Designing a Minibinder Against UPF0102 Protein HY568_06310

The target is the bacterial UPF0102 protein HY568_06310, possibly one domain of it: MWRERAARCGERIAEEFLTLRGCDIVDRNVRVGRGEIDLVARDQGQVVFVEVKFRTAGGRGTALDAVTFRKREDVGRAAAGYLARRGLCDRPVRFDVIGITWRADGSELLVQHVPNAYAGGRSQFF
The starting minibinder, 68 residues long: MTKEELLELAKEKGAKIVPVKFDDGEDYIFFIRFVPGDPNTIFVGVYPEGDPFSIEEQKDFLERPPFQ

Modelled complex:
Amino acid sequence: MWRERAARCGERIAEEFLTLRGCDIVDRNVRVGRGEIDLVARDQGQVVFVEVKFRTAGGRGTALDAVTFRKREDVGRAAAGYLARRGLCDRPVRFDVIGITWRADGSELLVQHVPNAYAGGRSQFF
Amino acid sequence: MTKEELLELAKEKGAKIVPVKFDDGEDYIFFIRFVPGDPNTIFVGVYPEGDPFSIEEQKDFLERPPFQ
């Protein structure tokens, strides 16, 4: 079933999307302390921390609605640790969400990129 | 429909085809359809590379309207 293919390929779909947008993928599945970062990318000197959310429901909610305050704290600490270990603390950073939704008719995936998800859009308050 | 004809259809429709390799040797092709006016949204079809049984699915994906 191509649905199983899509579930297996979810993070890879996000990587290819970011590459089409001109980003370089620099790291994957980063763990620092209790935090986990799905992808780390570079966008013209900006370091981009990316969370990939895969959903199978036919619902209409955005991927951003699922992000909690505590998860944001854990991701923030992981990002800080990542930057410190690589000497990148003086670089501009942002946090993105990529939502991958299985369409209800089962024919395709909907991919929605929310750039700067923790500072803009629906979650403008840190 | 041949693989070459499918690739020409993708080009005609403005779709992007991305071959993707995995470490275990199960390779895939991602077909990407763009949404005009929304650079943050795409539609993706995922197919095993070289699987002749998926050709009709690939054709159907490419022939869908950009917003549907």
Structures and outcomes alike are computed, not measured: the effect of each mutation was inferred from how a structure prediction model rated the interface.

1. The first design combined V44I, in the binder's third strand, with F61K, in its second helix. Predicted binding was weaker, and neither mutation was kept. V44 had packed on the target's I13 and paired backbone to backbone with its L109. I44 kept both contacts and added the target's V111. F61 had packed on the target's E108, whereas K61 made only slight contact there. Loss of the aromatic side chain may have contributed, but the pair was not separated.

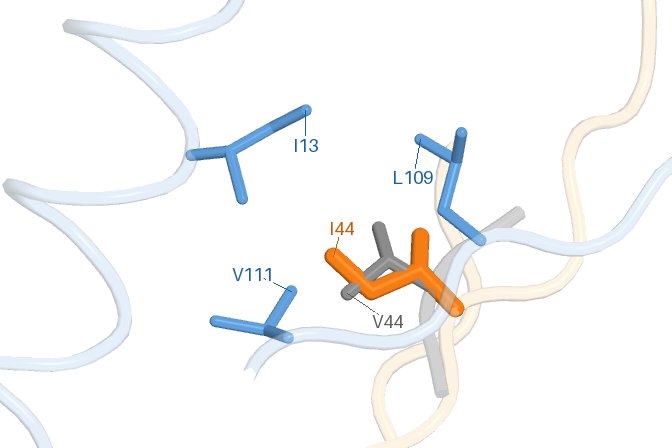
Close-up of V44I, with the old side chain gray, the new one orange and the target's I13, L109 and V111 blue. Only one of the repeated predictions is pictured each time, with dashes for its possible hydrogen bonds; a bond that most other predictions lack is treated as absent in the text.

2. The next design carried F34H, in the second strand, and I42N, in the third. It was a predicted loss, so the working design stayed as it was. F34 had lightly touched the target's L20, and H34 held no steady contact. I42 had packed on the target's F17 and V111; N42 kept F17 and the backbone pairing with V111 but lost the side-chain packing on V111. A polar asparagine probably suits these hydrophobic neighbors less well than isoleucine.

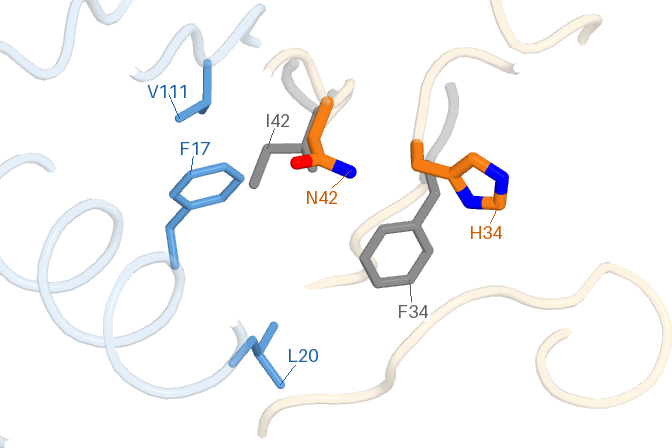
Close-up of I42N and F34H, with the target's F17, L20 and V111.

3. N40I, in the loop before the third strand, was tried with F43H, within that strand. Predicted binding was far weaker, and both mutations were dropped. N40 had hydrogen-bonded to the target's R21, paired backbone to backbone with its H113, and packed on H113 and P115. I40 kept none of these, only grazing F17, R21 and V111. F43 had packed on the target's R103, E108 and L110; H43 made only slight contact with L109 and L110. The broad loss of contacts fits the large predicted loss, though the two changes cannot be told apart.

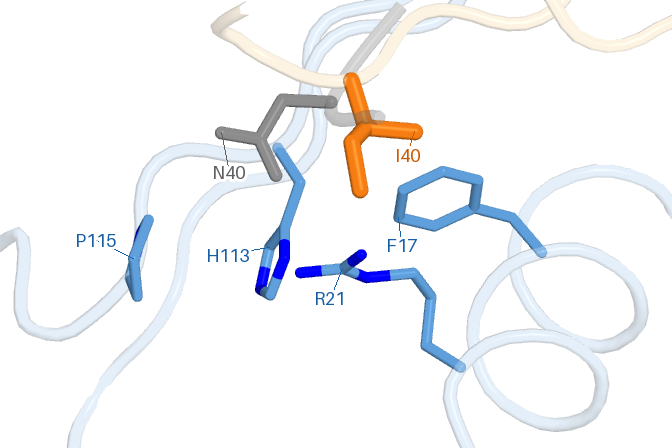
Close-up of N40I, with the target's F17, R21, H113 and P115.

4. The same two positions were changed again, this time as N40L + F43V. Predicted binding was about the same, and the working design was left unchanged. L40 gave up the hydrogen bond to the target's R21 but packed on that residue, and it kept the packing on H113 and P115 and the backbone pairing with H113. V43 retained packing only on E108. Leucine's hydrophobic contacts may have made up for the lost polar one at position 40.

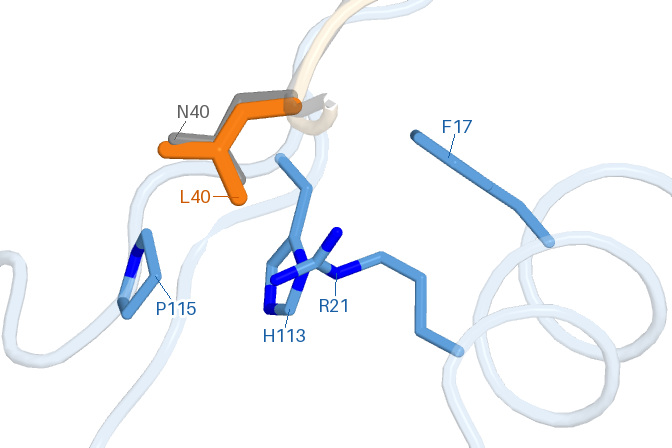
Close-up of N40L, with the target's F17, R21, H113 and P115.

5. This design joined F30Y, in the second strand, to E57L, in the second helix. The result was a predicted loss, and neither mutation was carried forward. F30 had packed on the target's C9, R12, I13 and E16, but Y30 packed only on I13. E57 had merely brushed the target's W2, and L57 had no steady contact. The added hydroxyl may fit poorly in this largely buried-looking cluster of contacts, although E57L was present too.

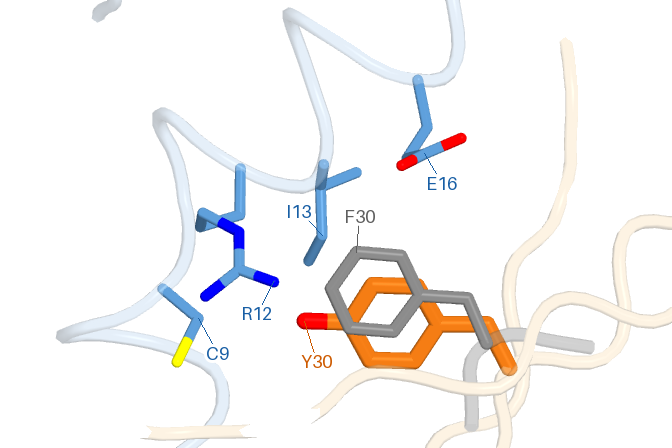
Close-up of F30Y, with the target's C9, R12, I13 and E16.

6. K21D, in the first strand, was paired with V44F, in the third. Predicted binding was far weaker, and the working design was retained. K21's backbone had hydrogen-bonded to the target's R12, while V44 had packed on I13 and paired with L109 through its backbone. With both mutations present, the model could not place either new residue reliably against the target. Phenylalanine's greater bulk may have been too much at position 44, but K21D could also have contributed.

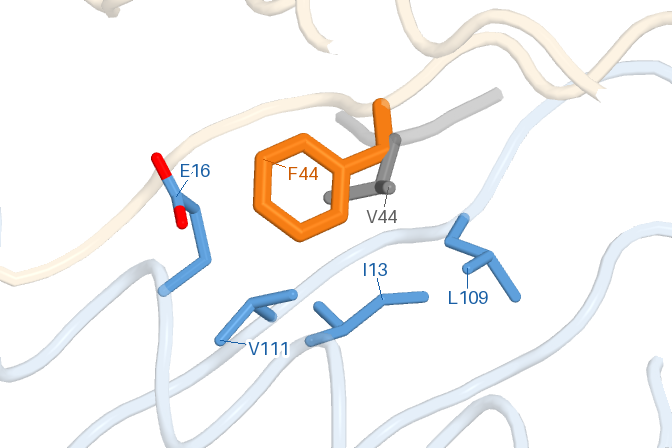
Close-up of V44F, with the target's I13, E16, L109 and V111.

7. F43Y, in the third strand, came with E57D, in the second helix. Predicted binding hardly changed, and neither mutation was adopted. F43 had packed on the target's R103, E108 and L110; Y43 kept E108 and L110. E57's light touch on the target's W2 disappeared with D57. Tyrosine keeps an aromatic ring, which may explain why much of the packing at position 43 survived.

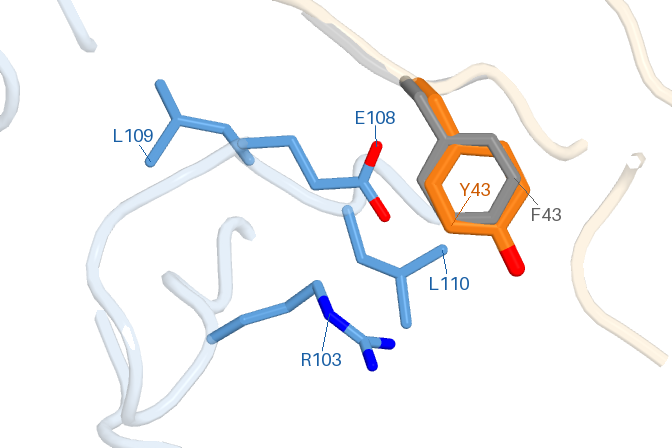
Close-up of F43Y, with the target's R103, E108, L109 and L110.

8. F43Y returned, now with P48N near the end of the third strand. This was a predicted gain, and both mutations entered the working design. Y43 packed on the target's L110 but no longer on R103 or E108. P48 had packed on the target's R5, which N48 barely reached. Elsewhere, the binder's D51 gained a salt bridge with R5, while R33 lost its salt bridge with E108. The new charge pairing may have helped, but these mixed changes do not show which mutation mattered.

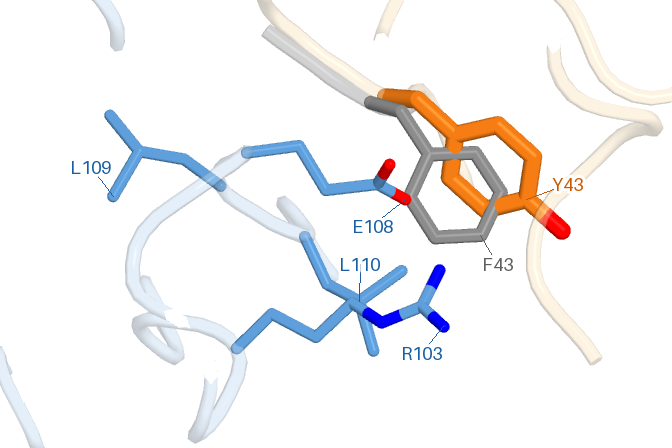
Close-up of F43Y, with the target's R103, E108, L109 and L110.

9. On this new background, Y28V, in the second strand, was combined with N48L, in the third. Predicted binding was about the same, and Y28 and N48 were retained. Y28 had packed on the target's R5 and C9, and N48 had lightly touched R5; neither replacement made steady contact. The binder's E26 exchanged its salt bridge with the target's R8 for one with R5. That exchange of one charge pair for another may have softened the loss of packing.

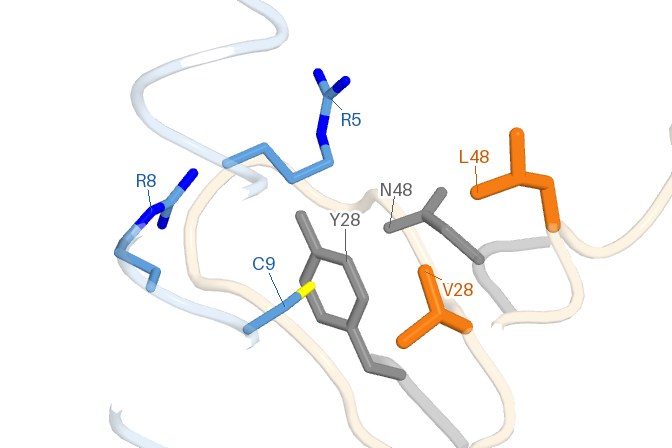
Close-up of Y28V and N48L, with the target's R5, R8 and C9.

10. I17L, in the first strand, was tested with F67L, in the loop near the chain's end. There was no clear predicted change, and the working design stood. Neither I17 nor L17 had a steady target contact. F67 had only grazed the target's R103 and E108, and L67 lost even that. Small effects are reasonable where the side chains contribute so little contact.

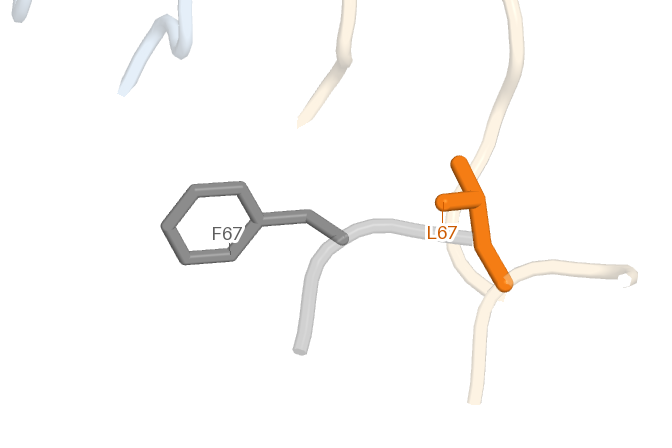
Close-up of F67L, with the old binder laid onto the new pose and no target residue close enough to be drawn.

11. Y43L and N48K both altered the third strand. Predicted binding was again about level, and neither mutation was taken up. L43 kept Y43's packing on the target's L110. K48 packed on the target's R5, which N48 had barely touched, while V46 lost its own packing there. At position 43, leucine probably preserved enough hydrophobic contact to stand in for tyrosine.

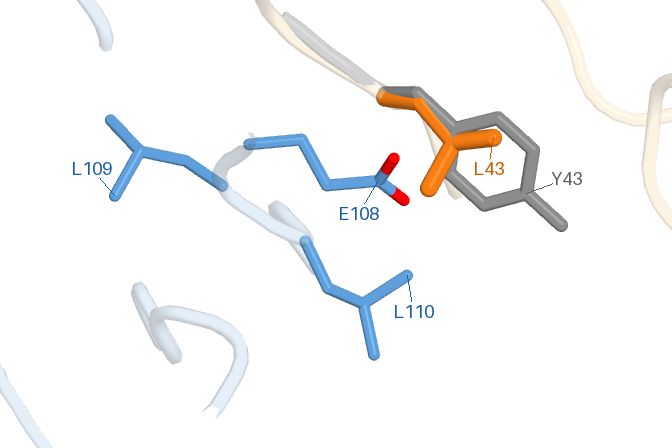
Close-up of Y43L, with the target's E108, L109 and L110.

12. V18E, in the first strand, joined Y28I, in the second. Predicted binding was little changed, and the working design was not updated. V18 had packed on the target's E16, so E18 placed a like charge near it. Y28 had packed on R5 and C9, while I28 only brushed C9. Repulsion at position 18 would be expected to hurt; new contacts elsewhere, including Q58's hydrogen bond to the backbone of the target's S107, may have offset it.

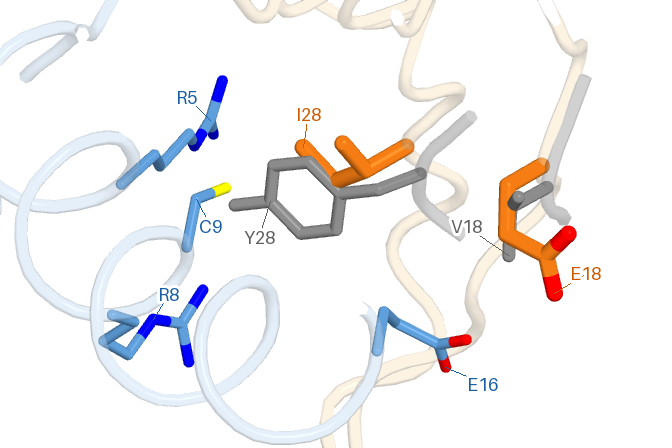
Close-up of Y28I and V18E, with the target's R5, R8, C9 and E16.

13. Two second-helix mutations, E57D and F61Q, were tried together. Predicted binding was weaker, and both were set aside. In the working design, E57 hydrogen-bonded to and packed on the target's W2 and formed a salt bridge with R5; D57 held none of these. Q61 still packed on E108, as F61 had. Aspartate's shorter side chain may not reach the partners that glutamate did, though F61Q could also have played a part.

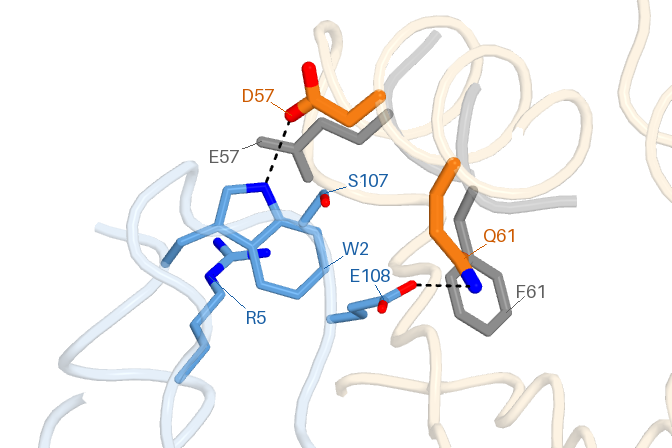
Close-up of F61Q and E57D, with the target's W2, R5, S107 and E108.

14. Y28L, in the second strand, was combined with F61L, in the second helix. The outcome was a predicted loss, with neither mutation retained. Y28's packing on the target's R5 and C9 gave way to a slight touch on W2. L61 packed on both S107 and E108, where F61 had packed only on E108. Losing the aromatic ring at position 28 may have cost contact, but the paired mutations leave the cause open.

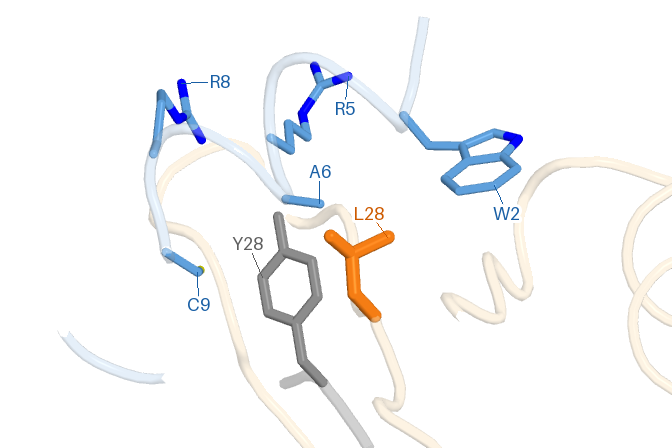
Close-up of Y28L, with the target's W2, R5, A6, R8 and C9.

15. N48K, in the third strand, was paired with E57L, in the second helix. Predicted binding was stronger, and both mutations were carried forward. K48 had no steady contact. L57 gave up E57's contacts with the target's W2 and R5 and packed on S107 instead. Nearby, V46 gained packing on W102 and backbone pairing with S107, while D51 lost its salt bridge with R5. Less negative charge and more hydrophobic contact may both suit this arrangement, but the mutations were not separated.

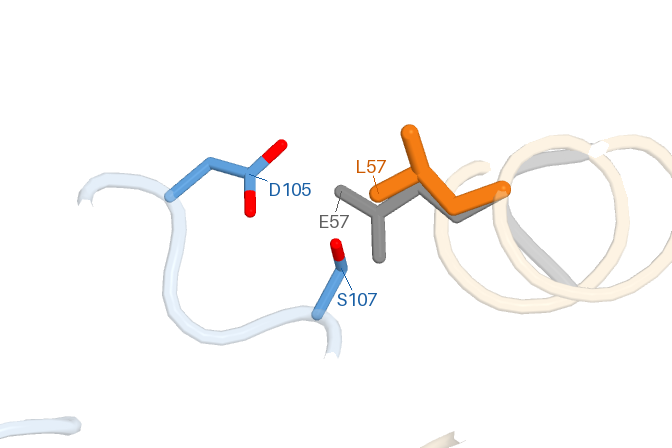
Close-up of E57L, with the old binder laid onto the new pose and the target's D105 and S107 shown.

16. F22Q, in the first strand, was tested with P39F, in the loop before the third. Predicted binding was weaker, and the working design was kept. F22 had packed on the target's R8, C9 and R12; Q22 instead hydrogen-bonded to the backbone of R8. F39 preserved P39's backbone hydrogen bond to R21. One polar contact probably did not replace F22's wider packing, though P39F may also have contributed.

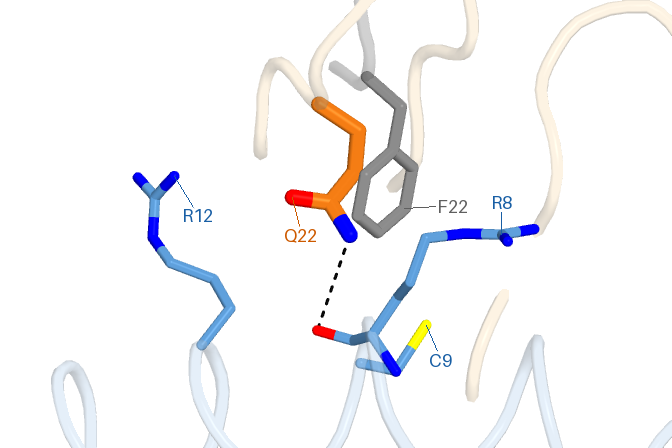
Close-up of F22Q, with the target's R8, C9 and R12.

The best design overall is the one formed in the fifteenth trial. It differs from the start by F43Y, P48K and E57L, and its predicted binding is stronger: MTKEELLELAKEKGAKIVPVKFDDGEDYIFFIRFVPGDPNTIYVGVYKEGDPFSIELQKDFLERPPFQ

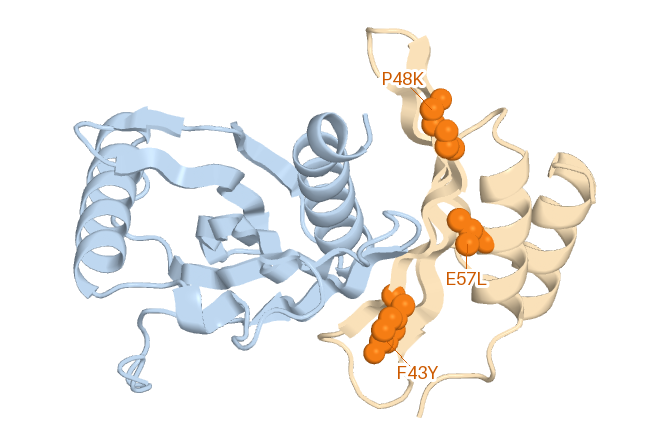
The whole final complex, with the target pale blue, the binder pale orange and side chains that differ from the start shown as orange spheres.

What this target wants from a binder

The predictions favor a hydrophobic core formed by F22, F30, I42 and V44 against the target's C9, I13, F17 and neighboring residues. Polar replacements at 22, 30 and 42 all accompanied predicted losses, as did larger side chains at 44, but every test included a second mutation.

Position 40 should keep its contacts with H113 and P115: asparagine and leucine did so, while isoleucine did not. Position 43 tolerated tyrosine, leucine and valine in their respective pairings; histidine appeared only in a much weaker pair. At 61, phenylalanine is the cautious choice, since lysine, glutamine and leucine all came with predicted losses. Position 28 is less settled: valine and isoleucine were tolerated in their pairs, whereas leucine was part of a weaker one.

Leucine at 57 and lysine at 48 belong to the best design, but their separate effects are unknown, and leucine at 57 also appeared in an earlier predicted loss. D24 and R64 offer charges that complement the target's R8 and E108, although neither was tested. Avoid trading broad hydrophobic packing for an isolated polar contact, and avoid crowding position 44.